# Fitting a minibinder to alpha-ribazole phosphatase

A tryptophan on one of the target's helices meets both a proline and a methionine from a binder loop, in a site where aromatic rings mix with arginines. The target is alpha-ribazole phosphatase from Comamonadaceae, and the binder is a 92-residue miniprotein. All structures and binding effects here come from computation, not experiment.

Target sequence: MKLWLVRHAQTDAAPGLCYGSADVGVPTEATLAVAHAMASRLPAGLALAHSPLRRCAELAQAIGKLRPDLATRADPRLAEMDFGAWEGQPWSSIARTEFDAWTCNFAEGIPGGHGESTACFMQRIGTAFDEWRASQQDAVWVTHAGVMRAVALLHRGVRRVDDAAQWPSAPIDYGACQLIECG

Starting binder: MLSETRRIFEEQMRRLGYDPADFEIADPDDEEAGEEALEIYRSLKARGEIRVKSLPMGMRAVYGYSEERGIFVLVILDDDNNPIQVDKYRER

Modelled complex:
Amino acid sequence: MKLWLVRHAQTDAAPGLCYGSADVGVPTEATLAVAHAMASRLPAGLALAHSPLRRCAELAQAIGKLRPDLATRADPRLAEMDFGAWEGQPWSSIARTEFDAWTCNFAEGIPGGHGESTACFMQRIGTAFDEWRASQQDAVWVTHAGVMRAVALLHRGVRRVDDAAQWPSAPIDYGACQLIECG
Amino acid sequence: MLSETRRIFEEQMRRLGYDPADFEIADPDDEEAGEEALEIYRSLKARGEIRVKSLPMGMRAVYGYSEERGIFVLVILDDDNNPIQVDKYRER
Repeated sequence: MKLWLVRHAQTDAAPGLCYGSADVGVPTEATLAVAHAMASRLPAGLALAHSPLRRCAELAQAIGKLRPDLATRADPRLAEMDFGAWEGQPWSSIARTEFDAWTCNFAEGIPGGHGESTACFMQRIGTAFDEWRASQQDAVWVTHAGVMRAVALLHRGVRRVDDAAQWPSAPIDYGACQLIECG
Repeated sequence: MLSETRRIFEEQMRRLGYDPADFEIADPDDEEAGEEALEIYRSLKARGEIRVKSLPMGMRAVYGYSEERGIFVLVILDDDNNPIQVDKYRER
């Protein structure tokens, strides 16, 4: 069983900006370039799920125009982590003490005071991942780097991350496409 | 050969007015990176002067040491390889 993971194209957000739930935009040309690459690469007849955030929804729509064979639906479980009050601020502007409080209690800590804990993030993505595995159908998710990292952990059987150092750090480029295979 | 993280570190050194060639650069994810810079990093971390130990969300640290200048520079990158923190530390 195969799951393709596609990261949205490069956003127009300022470099170093913290954004997860913030609905930042992507230049149309960048989205179309990724959509064309994905349309030629993806197998026929996949179920396409996408994050409802516009950087992913616009990409999924563009892919769907090129590949009408791909059944497309929004899935809010595929949205990026919500960083609460940190959303829209430069990472560099976040107080060191607040950042450390989050990373030192990584599973349960609430970023930005009202954001989403890593445990909650992993839980909603884990539910989507378990549902996909049970379906025994090949799929594609148009989503975010954080979700792709969560899926990598779930694929290895890691469902809770207590130590921030466990979080995957390998780069995931804009428009990247990764393949997860489950027996 | 220059990795993306090394290229970014060198750019940050130029922005600070330094010659990047004066720095031994270490990337914790690059096992061939500078030994002395890594030793200085570990010493500063042990003394509680640097708190970069567990980086979430695909963040990474790259750092360099200039023996001639007696300084250690730490650059934290976000998931998109944007520098989000640049700190200078005196070795001595």

That tryptophan is target Trp102, and its partners are binder Pro56 and Met57. Every mutation below is in the binder, and each mutant is built from and compared with the current lead, the best design so far.

## The acidic loop and the fourth strand

What happens when Asp80 changes to Leu?

Result: The mutant is expected to be a weaker binder. In the starting design, this loop aspartate forms a salt bridge with target Arg7 and hydrogen-bonds to target Tyr174 while resting against it. Leucine can form neither polar bond, which may be why no reliable complex emerges.

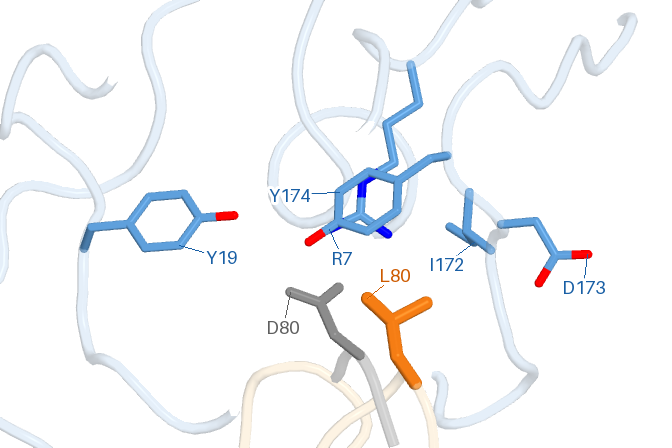
Asp80 to Leu near target Arg7 and Tyr174, with the old side chain gray, the new one orange and target residues blue. The close-ups each come from a single predicted structure, whose polar contacts are dashed; the description keeps to bonds found in a majority of the models.

What does Gln85 to Phe do on the fourth strand?

Result: It brings a large predicted gain and becomes the current lead. Glutamine only grazes target Arg96, whereas phenylalanine lies against both target Arg96 and Phe99. An aromatic ring plausibly suits the flat arginine group and the neighboring ring. Binder Arg51 also comes to rest against target Arg96, despite their like charges.

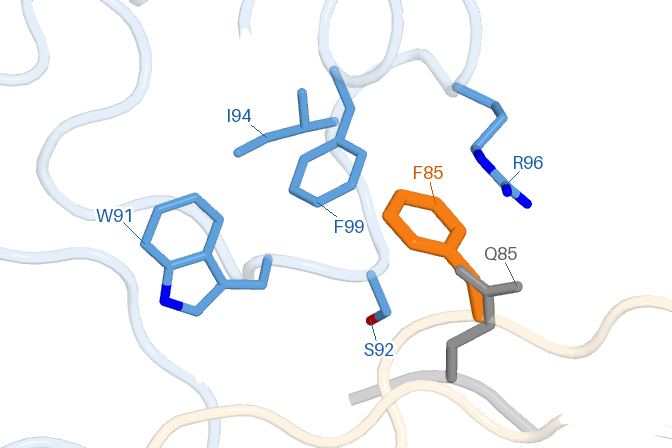
Gln85 to Phe beside target Trp91, Arg96 and Phe99.

How do Lys53 to Arg, Asp78 to Gln, Ile84 to Leu and Phe85 to Gln fare together?

Result: The predicted loss is large, and the binder cannot be placed with confidence. Removing the Phe85 ring is a likely contributor, but the mutant also alters Ile84, which sits against target Trp91, and two lightly touching loop residues.

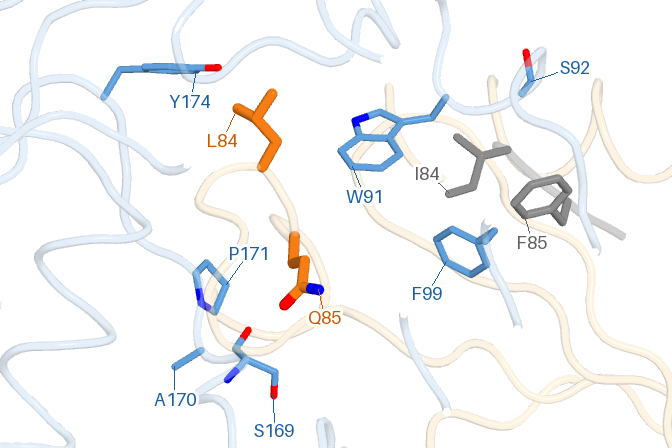
Ile84 to Leu and Phe85 to Gln, laid onto the earlier pose, with target Trp91 and Phe99.

What about Phe85 to Ile alone?

Result: A much weaker binder is expected. Isoleucine keeps the contact with target Arg96 but misses target Phe99, and binder Arg51 loses its salt bridge to target Asp100. Hydrophobicity alone seems insufficient here, and the ring's reach and flatness probably matter.

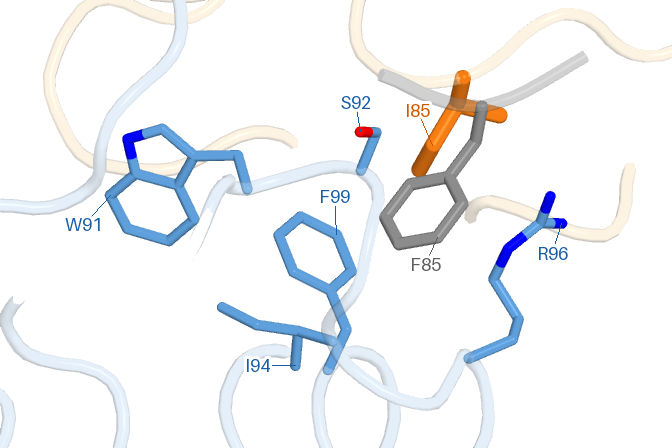
Phe85 to Ile beside target Arg96 and Phe99.

Farther along the strand, what follows from Lys88 to Leu?

Result: Predicted binding is about the same, and the current lead keeps lysine. Neither side chain makes lasting contact with the target.

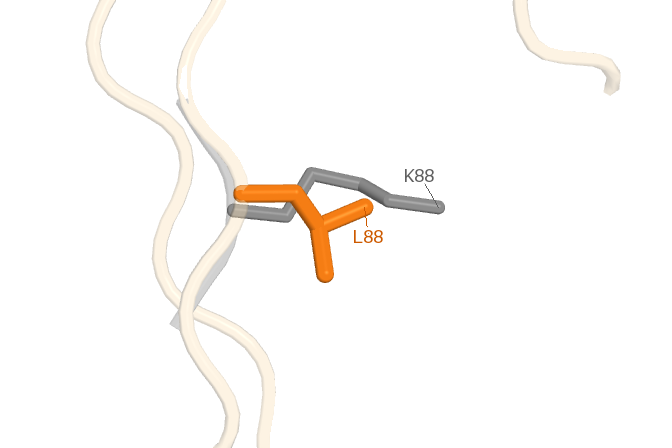
Lys88 to Leu, with no target residue close enough to draw.

## The loop facing target Arg96 and Asp100

What is the combined effect of Arg51 to Glu, Lys53 to Glu, Ser54 to Arg and Asp87 to Glu?

Result: This set gives a predicted loss. Position 51 trades its salt bridge with target Asp100 for a backbone hydrogen bond to target Arg96. Arg54 only brushes target Ala164 and Ala165, where serine fits closely, while Glu87 preserves the salt bridge to target Arg96. No single mutation can be blamed from this mutant alone.

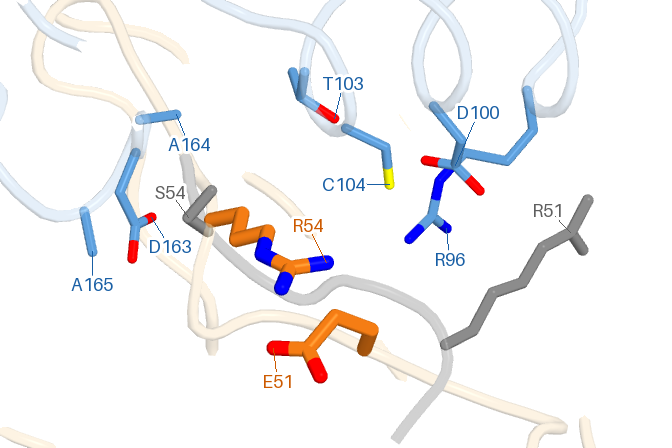
Ser54 to Arg and Arg51 to Glu, with target Arg96, Asp100, Ala164 and Ala165.

What does Arg51 to Glu do by itself?

Result: It is expected to weaken binding. Reversing the charge might seem to relieve repulsion from target Arg96, but glutamate finds no steady partner and the bridge to target Asp100 disappears. Binder Met57 also loses touch with target Trp102 and Phe106. Arginine's contacts apparently outweigh the nearby like charge.

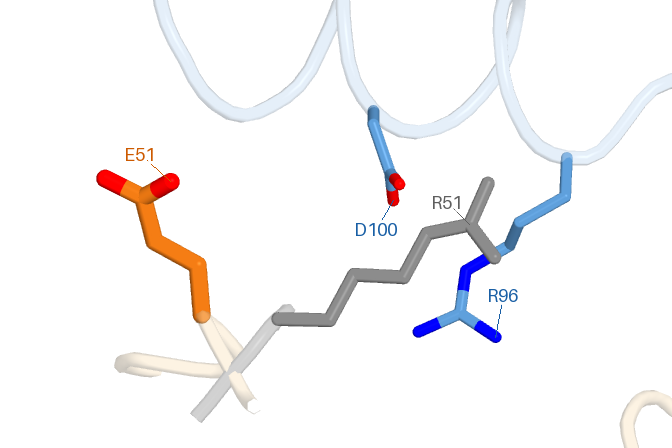
Arg51 to Glu near target Arg96 and Asp100.

## The loops around the aromatic patch

How does the design respond to Asp78 to Thr?

Result: There is a large predicted loss. Threonine settles against target Trp91, which aspartate scarcely reaches, so the local contacts do not explain the outcome. Binder Arg51 loses its contacts with target Arg96 and Asp100, suggesting an indirect effect on how the binder sits.

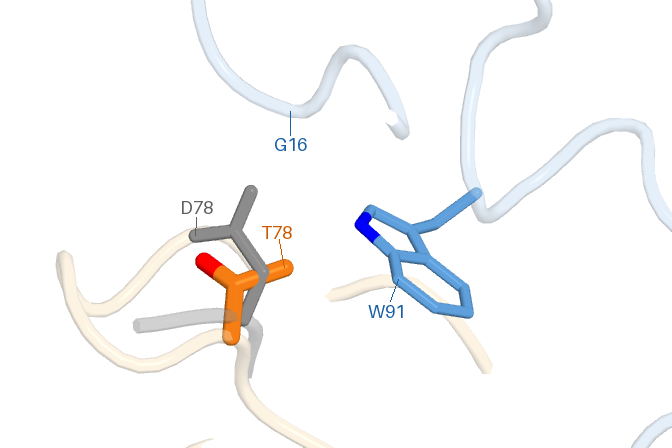
Asp78 to Thr beside target Gly16 and Trp91.

Where do Ala26 to Ser, Ser43 to Asp, Arg51 to Lys and Lys53 to Val leave the design?

Result: The mutant is expected to be a far weaker binder. None of the new side chains holds the target steadily, so lysine keeps the charge of Arg51 without its contacts. Binder Leu55 and Met57 also part from target Phe99 and Phe106, respectively. New contacts elsewhere apparently fail to compensate.

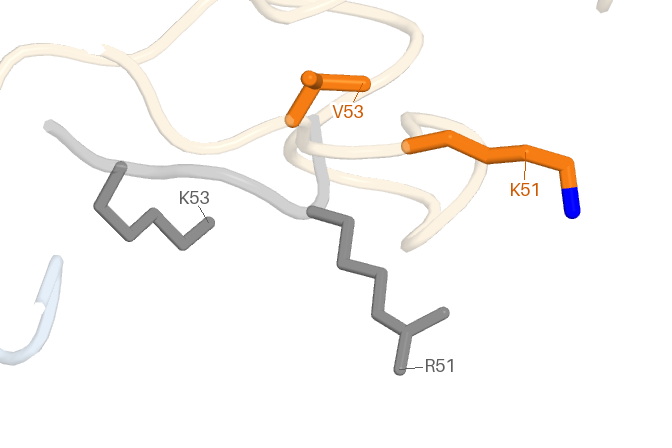
Arg51 to Lys and Lys53 to Val, with the old binder laid onto the new pose and no target residue close enough to draw.

What comes of Asn82 to Ile?

Result: Predicted binding barely moves, so asparagine stays. Both residues lie against target Pro15 and Gly16, which seem to accept a polar or a nonpolar neighbor. Binder Met57 loses target Phe106 at no evident cost.

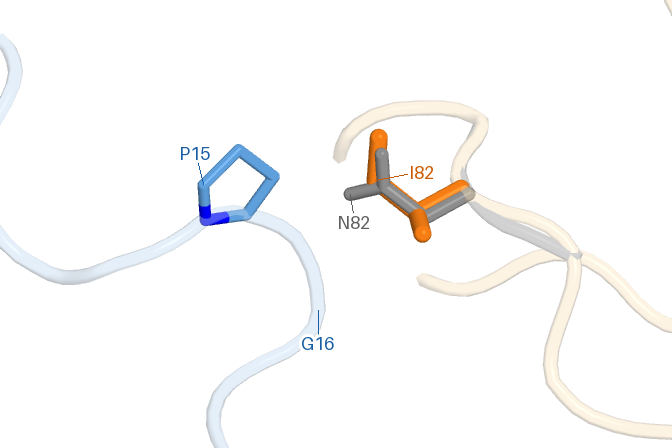
Asn82 to Ile beside target Pro15 and Gly16.

What if Glu11 to Arg, Ser54 to Arg, Asp79 to Glu and Arg92 to Asn arrive together?

Result: A large loss is predicted, and the binder shifts position. Residue 54 moves from target Ala164 and Ala165 to target Ser169 and Pro171. In the current lead, Asp79 bridges target Arg7 and Arg149, but glutamate keeps only the former. Binder Arg51 also loses its partners. The bulk of Arg54 could drive the shift, though it is not tested alone.

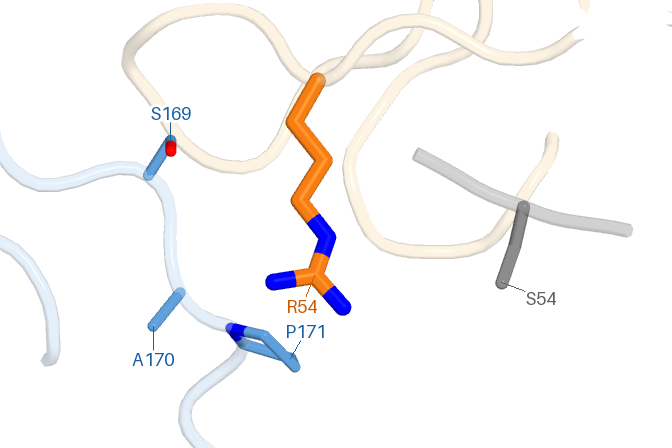
Ser54 to Arg, with the old binder laid onto the new pose, near target Ser169 and Pro171.

How about Met57 to Arg, Arg60 to Lys, Asp80 to Thr and Asn82 to Gln?

Result: Much weaker binding is expected, with no dependable model of the complex. Met57 normally nestles among target Met81, Phe83, Trp102, Phe106 and Trp167, a nonpolar pocket likely to resist a buried charge. Replacing Asp80, the partner of target Tyr174, may add to the cost.

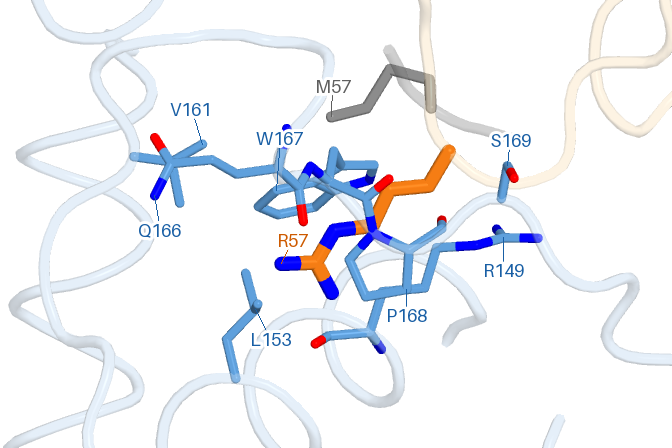
Met57 to Arg, laid onto the earlier pose, near target Arg149 and Trp167.

## The charged contacts and the periphery

What is the effect of Asp79 to Leu?

Result: It causes a large predicted loss. Leucine touches target Phe83 but gives up the salt bridges to target Arg7 and Arg149, and binder Met57 loses its own contact with that phenylalanine. Although binder Asp80 picks up target Arg7, position 79 appears to need an acid of its own.

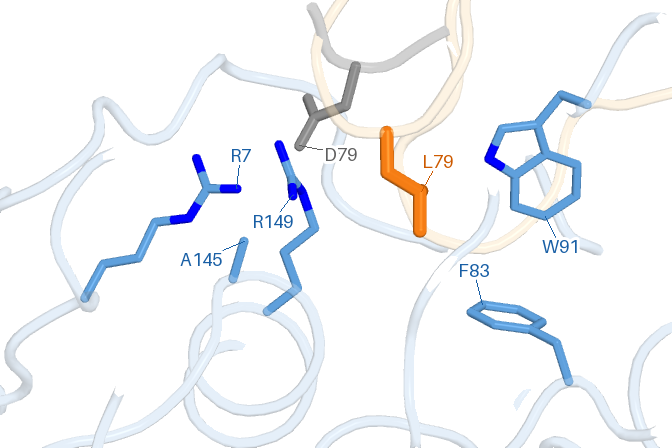
Asp79 to Leu among target Arg7, Phe83 and Arg149.

How do Arg15 to Lys, Glu24 to Asp, Ser54 to Gly and Asp79 to Glu fare?

Result: They give a predicted gain, and all four pass into the current lead. Glu79 keeps the bridge to target Arg7 and exchanges target Arg149 for a hydrogen bond to target Tyr174. Gly54 only skims the target, and positions 15 and 24 make no steady contact. Glu79 also appears in the large loss alongside Arg54, so context probably matters, and no one mutation earns the credit.

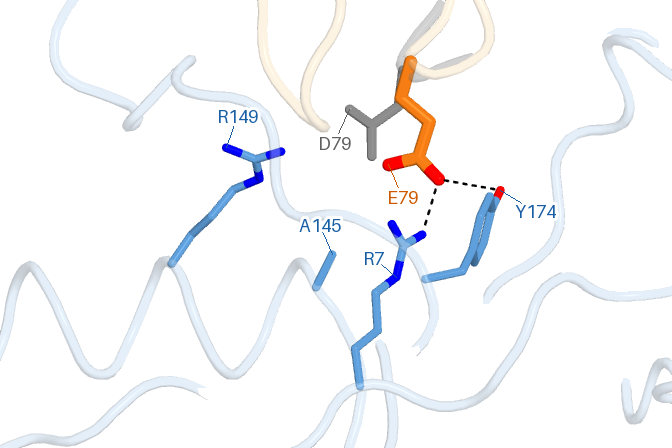
Asp79 to Glu among target Arg7, Arg149 and Tyr174.

What happens with Lys45 to Leu, Arg51 to Glu, Lys53 to Gln and Gly54 to Ser?

Result: The mutant is expected to be a weaker binder. Ser54 regains target Ala164 and Ala165, and position 53 swaps contact with target Cys104 for a hydrogen bond to target Arg96. However, Glu51 has no steady partner, and binder Glu79 loses its bond to target Tyr174. The outcome is consistent with Arg51 to Glu alone.

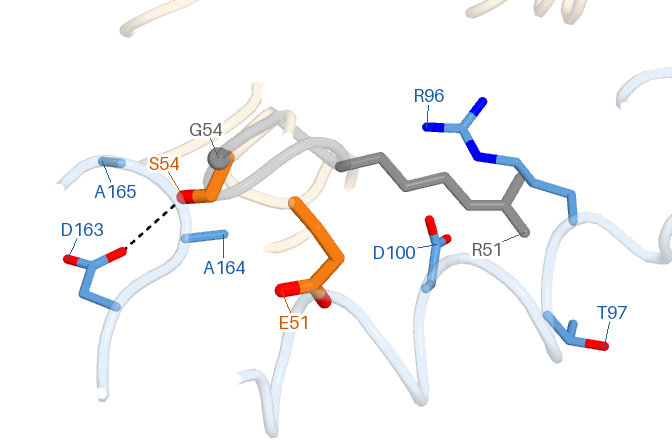
Gly54 to Ser and Arg51 to Glu, with target Arg96, Asp100, Ala164 and Ala165.

What do Arg51 to Glu, Asp78 to Glu, Glu79 to Phe and Asp87 to Thr do together?

Result: The predicted loss is large, and no trustworthy binding arrangement is found. The mutations remove the side chains that form salt bridges with target Asp100, Arg7 and Arg96, a plausible joint cause.

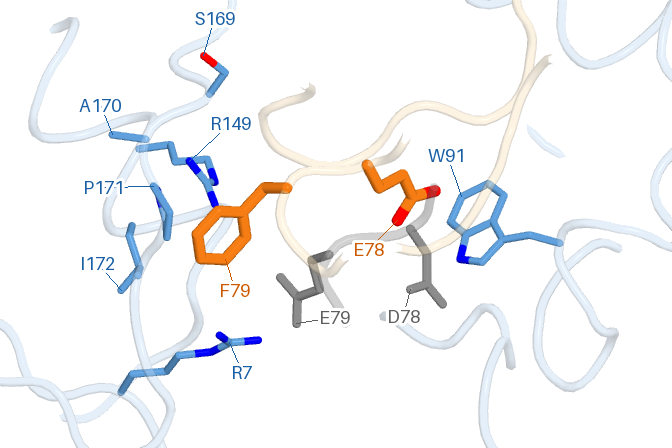
Glu79 to Phe and Asp78 to Glu, laid onto the earlier pose, with target Arg7, Trp91 and Arg149.

Near the binder's C-terminus, what does Glu91 to Leu do?

Result: Expected binding is essentially unchanged, and glutamate stays. Neither residue engages the target consistently.

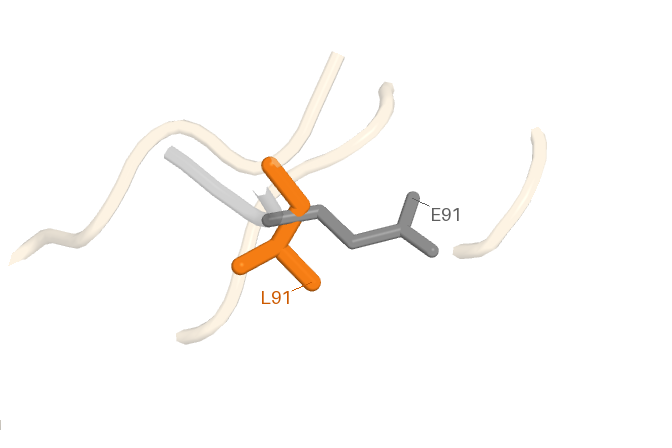
Glu91 to Leu, with no target residue close enough to draw.

## The whole interface

The best design carries Arg15 to Lys, Glu24 to Asp, Ser54 to Gly, Asp79 to Glu and Gln85 to Phe. It shows a large predicted gain over the start, with a confidently modelled interface.

Final binder: MLSETRRIFEEQMRKLGYDPADFDIADPDDEEAGEEALEIYRSLKARGEIRVKGLPMGMRAVYGYSEERGIFVLVILDEDNNPIFVDKYRER

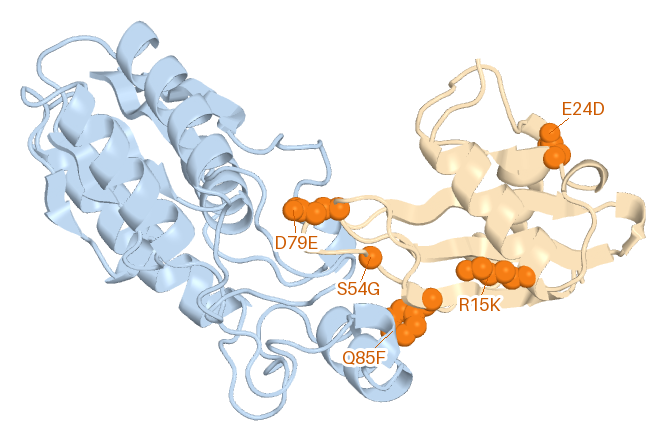
The final complex, with the target pale blue, the binder pale orange and side chains that differ from the start as orange spheres.

The predictions favor a nonpolar center. Binder Pro56 and Met57 fit the aromatic cluster around target Trp102, while binder Met59 and Ile84 cover target Trp91, although none of these is mutated alone. The clearest preference is for an aromatic ring at binder position 85, against target Arg96 and Phe99.

Around that center, the predictions favor charged binder residues: arginine at 51 for target Asp100, an acid at 79 for target Arg7, aspartate at 80 for target Tyr174 and, less directly tested, an acid at 87 for target Arg96. They also favor keeping Asp78 despite its faint contacts, whereas positions 82, 88 and 91 tolerate the nonpolar replacements tried. The changes to avoid are leucine at 79 or 80, a charge reversal at 51 and removal of the ring at 85. Combined mutants also suggest avoiding arginine at 54 or 57.